Minibinder variants against a bacterial RNA ligase domain-containing protein

The target is a bacterial RNA ligase domain-containing protein: MLVKYPRTLHVPWSIGITSDDRVLQNMDGFQNQEVVVLEKLDGENTSLYKDAMHARSLSSMHHPSRTWVKTLQGSIGYRIPEGWRICGENVYACHSIHYTELTSYFYVFSIWNEKNECLSWDETVVWCEKLGLVHVPVLYRGPYNEKAIRSCYSGKSIFGGIQEGYVLRFTETFHYDDFSQSVGKFVRKDHVQTNKHWMTQTVIPNQLAK

The starting design is a minibinder of 67 residues: SEYLRAFMDHLRPMAQIFNMLKARNGGYFSEEDLREIYKGQKKVLKESFPDEDDQKVYDLFVELVKQ

Backbone model:
């Protein structure tokens, strides 16, 4: 039914690691894989279902920061297959990074079918087109190459503001139970993960491009 | 009035989203699409306007989508 988004492990060279975070011991499982590297956006992890949605918590309550994405879910839910979920970043509220050139307030980073399998990246792009959704920026696609992947942190987001980091995943489909072995993240030095700024105060929206 | 302000605040996200979806869906919503989208919005609209007539809310929704 509702499925909590799995914890993403840090790649070994990630800098913004907190005490609650977990780190991949090595990248051996990635060495013979084609990967896609996606910009990590600073917002709220959100899952959209045919008739439901939730943040990272399955019991997330209403909050003004979630109104825009709730309206989106109500507009496209009828086109989401039963048992599927569309997972993305809700970037309506400014968290630590102020975006100035957004093209939407919701950016897809994964889609999951009724077998709890993450769609391949190609299929994810096809479904984003079908549903009228946008996905997070792709920074690299190709064979695992640590040098190429480390270069995906430039410090600047294409949406304006600072780049938080990136997420590396297998290009091919993988099952939920294999998530920790199929996905890794890099987070910049000094990135502040605070819910106090945006959850307990007046919501300041990020800016859409002209 | 307070009622009109609350309605317009809910309409603003809907207008943005409908324009984005229309642009990516060939610039058009079919009658079936409108009915399905309305069903998906109905819970939010009822929570926001609990005392308003259902037909009036639907008519305002259709006005918004046609913009």
């Amino acid at each position: 039914m509702l499925v909590k988004y799995p914890r993403t492990l840090h790649v070994p060279w990630s800098i913004g690691i907190t005490s609650d975070d977990r780190v991949l011991q090595n990248m051996d499982g990635f060495q013979n894989q084609e990967v896609v590297v996606l910009e990590k956006l600073d917002g709220e992890n959100t899952s959209l279902y045919k008739d439901a949605m939730h943040a990272r918590s399955l019991s997330s309550m209403h909050h003004p920061s979630r109104t825009w994405v709730k309206t989106l879910q109500g507009s496209i839910g009828y086109r989401i297959p039963e048992g599927w979920r569309i997972c993305g970043e809700n970037v309506y509220a400014c968290h630590s990074i102020h975006y100035t050139e957004l093209t939407s307030y919701f950016y897809v980073f994964s889609i999951w079918n009724e077998k709890n399998e993450c769609l391949s990246w190609d299929e994810t792009v096809v479904w984003c087109e079908k549903l009228g959704l946008v996905h997070v920026p792709v920074l690299y696609r190709g064979p695992y190459n640590e040098k190429a992947i480390r270069s995906c942190y430039s410090g600047k987001s294409i949406f304006g503001g600072i780049q938080e980091g990136y997420v590396l995943r297998f290009t091919e489909t993988f099952h939920y139970d294999d998530f920790s072995q199929s996905v890794g993240k890099f987070v910049r030095k000094d990135h502040v993960q605070t819910n106090k700024h945006w959850m307990t105060q007046t919501v300041i929206p990020n800016q859409l491009a002209k | 009035s307070e009622y009109l302000r609350a309605f317009m605040d809910h309409l603003r996200p809907m207008a943005q989203i409908f324009n984005m979806l229309k642009a990516r869906n060939g610039g058009y919503f079919s009658e079936e699409d409108l009915r399905e989208i309305y069903k998906g919005q109905k819970k939010v609209l009822k929570e926001s306007f609990p005392d308003e007539d259902d037909q009036k809310v639907y008519d305002l929704f259709v006005e918004l989508v046609k913009q």

All structures and effects on binding described here come from computational predictions of the complex, not from measurements.

1. What happens when I37Y puts a tyrosine in the binder's second helix? The modelled interface deteriorates. The isoleucine rests against target S75 and Y78, whereas the tyrosine hydrogen-bonds to S75 and loses Y78. Binder D33 and E36 also part from target Y78, and new contacts from binder P13 to target T71 and binder R24 to target V134 do not compensate. The ring may be too bulky for this spot, and the starting sequence remains the working design.

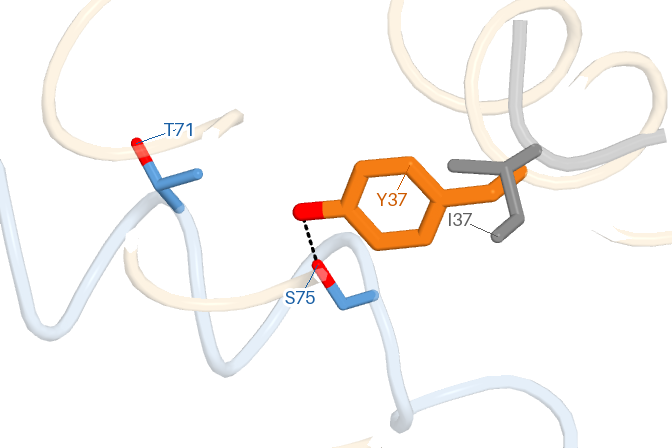
I37Y is shown near target T71 and S75, with the old binder laid onto the new pose, the old side chain gray, the new one orange and target residues blue. Each close-up shows one of several predicted models, with close polar atoms joined by dashes; the description keeps to bonds found in a majority of the models.

2. How does I17V/L21F fare, shrinking one hydrophobic side chain in the first helix and enlarging another? The pair is predicted to be damaging. Valine reaches target W68, T71 and L72, as isoleucine does. Phenylalanine keeps leucine's contact with target I76 but exchanges G132 for L72. A poorer fit is plausible at either position, so neither replacement can be singled out.

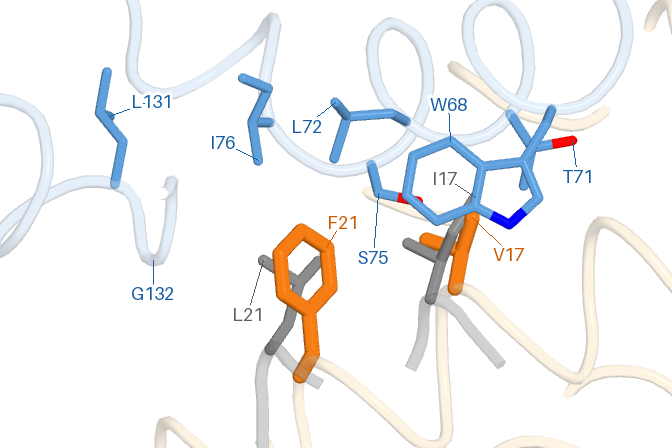
I17V/L21F is shown among target W68, T71, L72, I76 and G132.

3. What of Q16E/D33V, which adds a negative charge to the first helix and removes one from the second? The modelled interface deteriorates. Binder Q16 hydrogen-bonds to target W68, and binder D33 to target Y78, but their replacements only graze these partners. Valine has no polar side-chain group to sustain such a bond, although this variant cannot show which loss matters more.

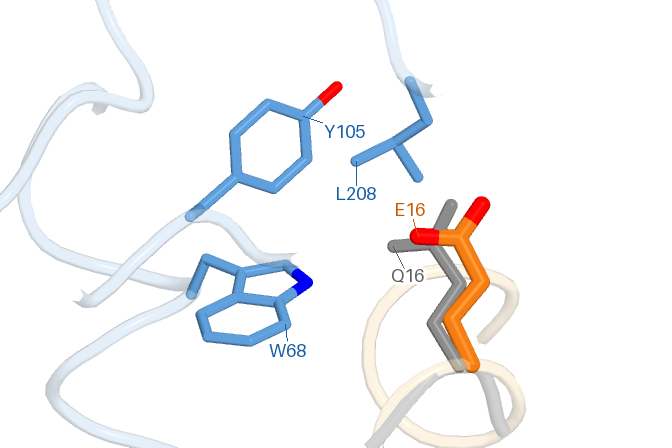
Q16E is shown with target W68, Y105 and L208.

4. Does it matter if G40Y swaps a second-helix glycine for a large aromatic residue? The replacement is predicted to be tolerated, with no clear gain. Glycine scarcely reaches target G74, while tyrosine lies against it. There appears to be room for a ring, but added contact alone need not make a better interface, and the working design keeps its glycine.

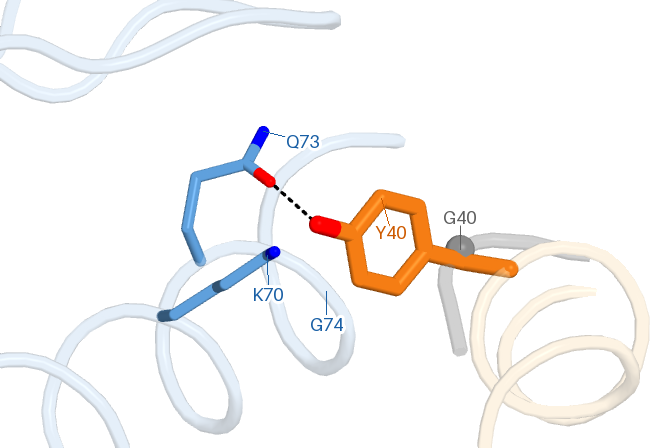
G40Y is shown beside target K70, Q73 and G74.

5. What follows when L4E/L34S makes a leucine polar in each of the first two helices? The modelled interface improves greatly, and this becomes the working design. Neither position touches the target consistently, before or after. Elsewhere, binder H10 now packs against target T67, binder P13 against target T71, and binder D33 against target Y78. The helices may settle differently on the target, but the contacts do not reveal how, or which replacement is responsible.

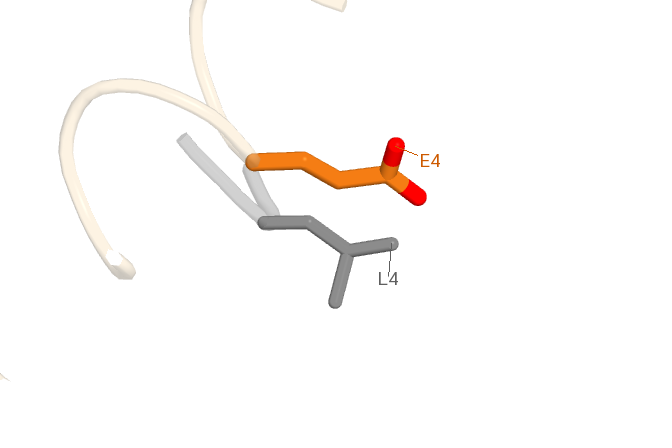
L4E is shown with the old binder laid onto the new pose and no target residue near enough to draw.

6. What does H10N do in the first helix? It is predicted to be damaging. Histidine leans on target T67, while the smaller asparagine finds no lasting partner. In the second helix, binder K43 loses a hydrogen bond to the backbone of target D51, and binder V44 leaves target K70. The histidine's reach may therefore help seat this whole end of the interface.

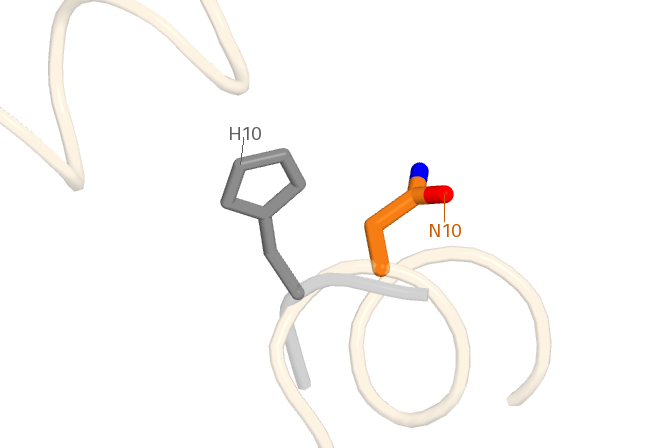
H10N is shown with the old binder overlaid on the new pose, without any target residue in drawing range.

7. Suppose E36M trades a charge in the second helix for a flexible hydrophobic chain: what results? The modelled interface deteriorates. Glutamate and methionine both lie against target Y78, so the contacts do not explain the difference. Perhaps the carboxylate suits partly exposed surroundings better than a nonpolar group does.

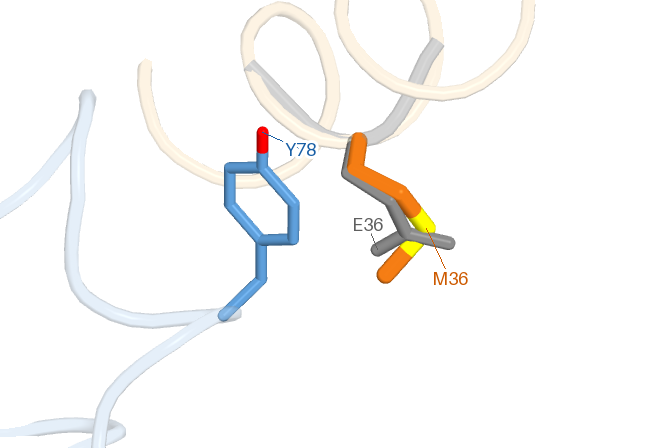
E36M is shown next to target Y78.

8. How does the complex respond to M20I/I37W, with a branched residue in the first helix and a tryptophan in the second? The pair is predicted to be severely damaging. In the working design, binder M20 meets target W68, and binder I37 meets target S75 and Y78. The variant cannot be placed reliably on the target, so its contacts are unknown. Crowding at position 37 would agree with I37Y, but the two replacements are not separated here.

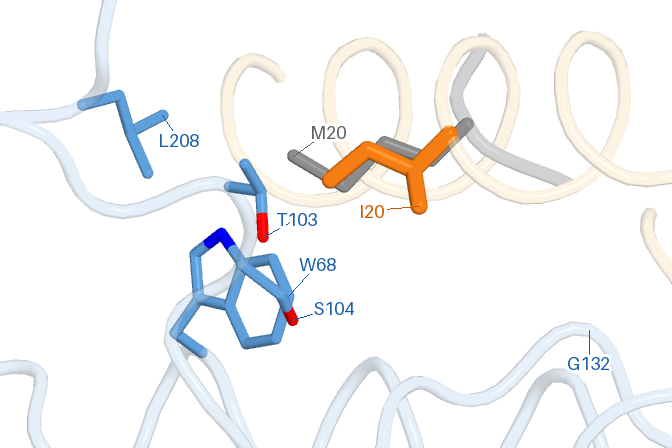
M20I is shown with target W68, T103, S104, G132 and L208.

9. And what about the conservative replacement M20L, made alone? The modelled interface deteriorates. Leucine packs against target W68 just as methionine does, leaving no lost contact to account for the result. The exact shape presented to the indole ring may matter, since hydrophobic character is preserved. Methionine stays.

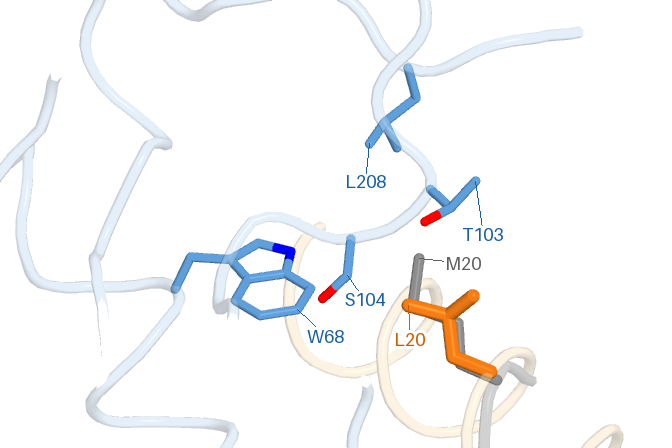
M20L is shown near target W68, T103, S104 and L208.

10. What is the effect of K43N, a shorter, neutral side chain in the second helix? It is predicted to be damaging. Lysine donates a hydrogen bond to the backbone of target D51, whereas asparagine makes no persistent contact, probably because it cannot span the gap. Binder H10 also comes away from target T67, which, together with H10N, suggests that these positions support each other in this design.

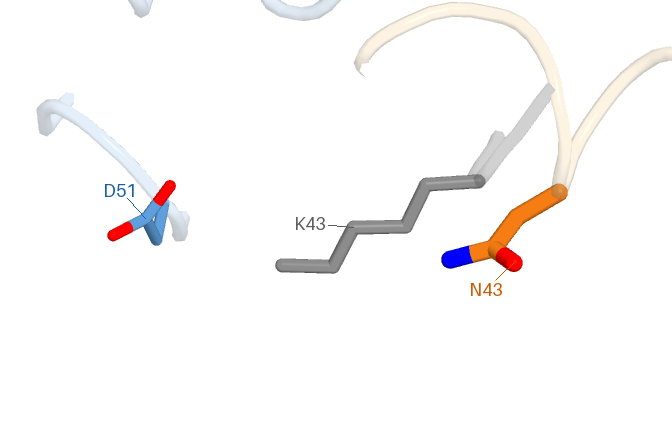
K43N is shown with target D51.

11. Where does Q41F lead, exchanging an amide in the second helix for an aromatic ring? It is predicted to be advantageous and joins the working design. Glutamine hydrogen-bonds to target S75 and the backbone of T71, and touches G74; phenylalanine instead packs against T71 and S75. Binder R24 gains a hydrogen bond to the backbone of target T103, and binder E47 a salt bridge with target K70. Binder D33 loses its packing against target Y78, and binder K43 its bond to target D51. Nonpolar coverage of the target helix, with the new polar links, seems to outweigh what is given up.

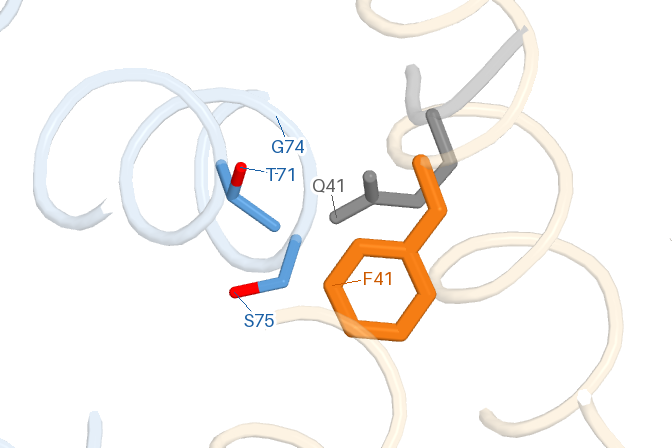
Q41F is shown against target T71, G74 and S75.

12. How does a short, branched side chain do in the second helix, as in E36V? The modelled interface deteriorates. Valine retains glutamate's contact with target Y78, but binder D33 loses its hydrogen bond to that tyrosine and binder I37 no longer packs against it. With methionine also unfavorable, position 36 appears to prefer glutamate to hydrophobic residues. Valine's low helix propensity may add to the cost.

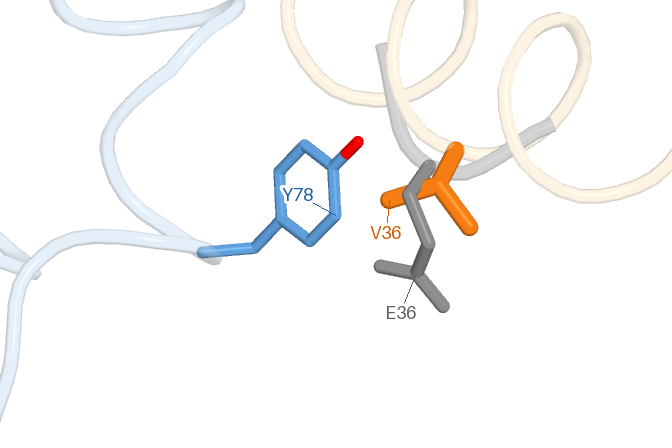
E36V is shown alongside target Y78.

13. What comes of P13I, which takes a proline out of the first helix? The modelled interface improves, and the replacement is carried forward. Isoleucine has the same partners as proline, target W68 and T71, while binder M14 slips back from T71. The contacts alone thus give no reason for the gain. Isoleucine may fill the space better, and it restores the backbone NH that proline lacks, which could steady the helix.

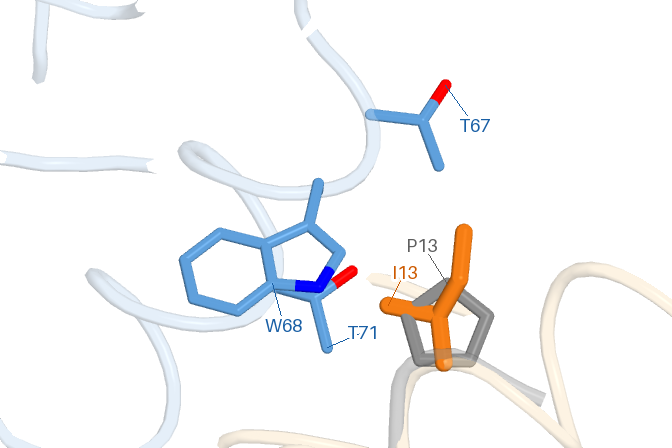
P13I is shown with target T67, W68 and T71.

14. Does anything change when M14Q makes the next residue polar? The modelled interface is essentially unchanged. Methionine by now only brushes target T71, and glutamine does the same. With so little contact at stake, polarity seems to matter little, and the working design retains M14.

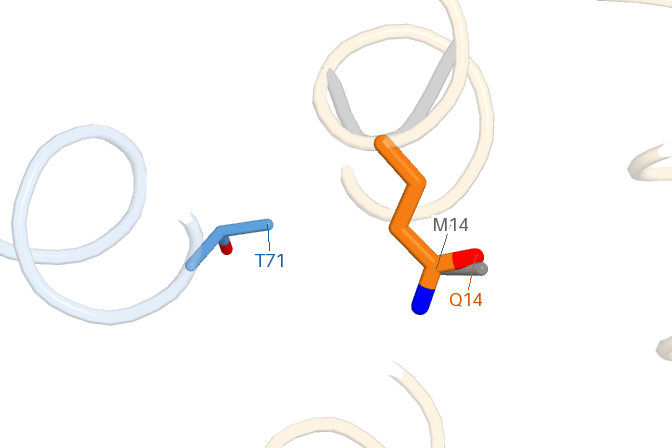
M14Q is shown beside target T71.

15. What happens with L21N/I37F, an amide in the first helix and a phenyl ring in the second? The modelled interface deteriorates sharply. Asparagine keeps leucine's contact with target G132 but loses the hydrophobic I76, and phenylalanine holds neither of isoleucine's partners, target S75 and Y78. Binder D33 loses its bond to target Y78, and binder F41 leaves target T71. New contacts, including binder M20 with target L208 and binder R24 with target V134, suggest a shifted pose. Either replacement could be responsible, though every variant with a ring at position 37 has fared worse.

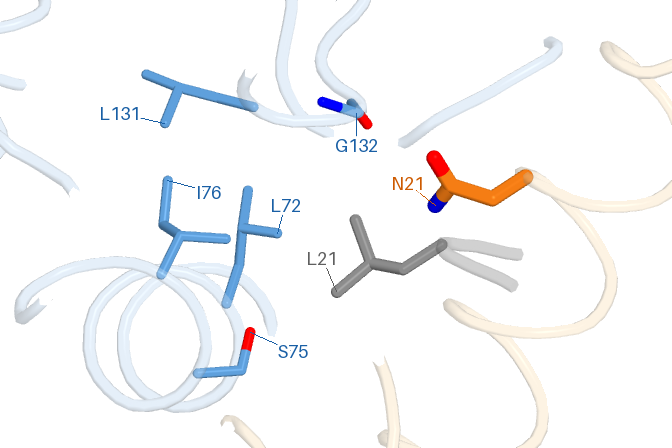
L21N is shown among target L72, S75, I76, L131 and G132.

16. How does M20I/V65L turn out, pairing the first-helix isoleucine with a leucine in the third helix? It is predicted to be tolerated, and is not carried forward. Methionine rests on target W68 and S104, whereas isoleucine only skims W68; position 65 has no stable target contact either way. This points toward I37W as the main trouble in M20I/I37W, although the background differs. Why isoleucine passes here when M20L does not is unclear from the contacts.

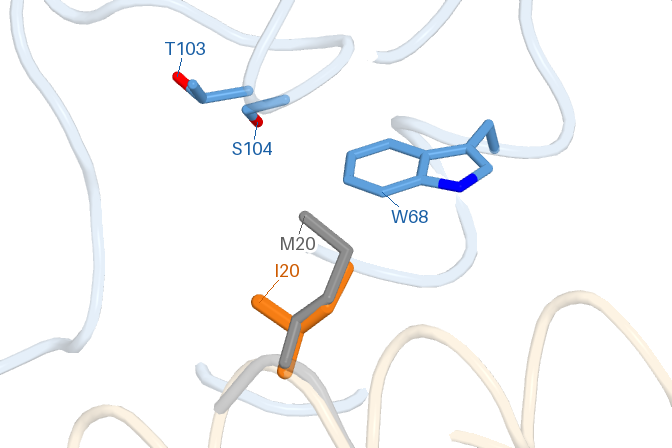
M20I is shown near target W68, T103 and S104.

17. What does Q16E do by itself? The modelled interface holds level, and the working design keeps Q16. Glutamine and glutamate both hydrogen-bond to target W68, plausibly because each offers an oxygen to the indole NH. D33V becomes the likelier cause of the decline in Q16E/D33V, but glutamate misses this bond in that variant, so its effect may depend on its surroundings.

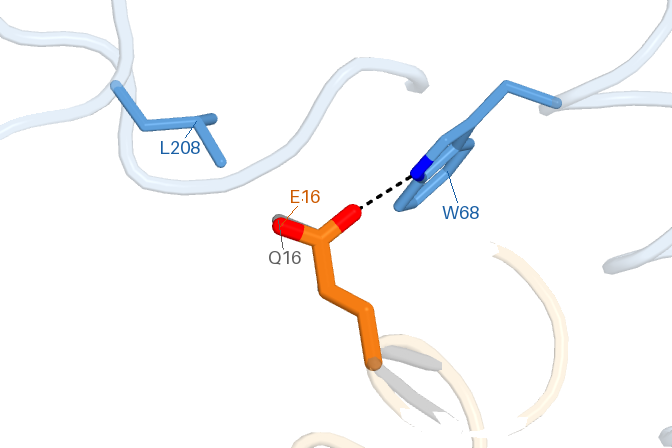
Q16E is shown with target W68 and L208.

The best design overall carries L4E/P13I/L34S/Q41F, and its confidently modelled interface is far better than that of the start: SEYERAFMDHLRIMAQIFNMLKARNGGYFSEEDSREIYKGFKKVLKESFPDEDDQKVYDLFVELVKQ

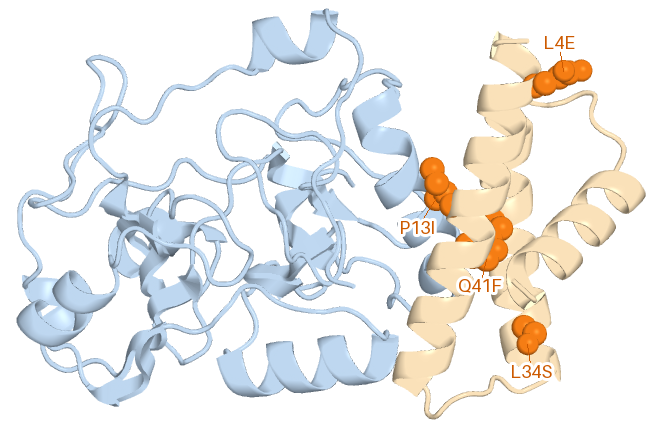
The whole final complex is shown with the target pale blue, the binder pale orange and the side chains that differ from the start as orange spheres.

The predictions favor a binder that lays two helices over the target's helical surface from T67 to Y78. The center is hydrophobic: binder I13 and I17 cover target W68 and T71, binder L21 meets target I76, binder F41 lies on target T71 and S75, and binder I37 fits against target S75 and Y78. Position 13 does better with isoleucine than proline, and position 41 with phenylalanine than glutamine. At position 20, beside target W68 and S104, nothing tried improves on methionine.

Around this center, the favored design has polar side chains that reach specific partners. Binder H10 touches target T67 and hydrogen-bonds to T71, binder Q16 bonds to target W68, and binder R24 bonds to the loop backbone at target T103 and G132. The binder's acidic D33 and E36 engage target Y78, while its V44 and E47 meet target K70 through packing and a salt bridge, respectively. Away from the interface, binder E4 and S34 are favored as a pair over leucines.

The predictions argue against aromatic residues at binder position 37, hydrophobic replacements at 36, asparagine at 10 or 43, and leucine at 20. The replacements at 17, 21 and 33 are suspect too, though they appear only in pairs. Positions 14 and 40 look more permissive, whereas every variant that breaks the hydrogen bond between binder D33 and target Y78 is predicted to bind less well.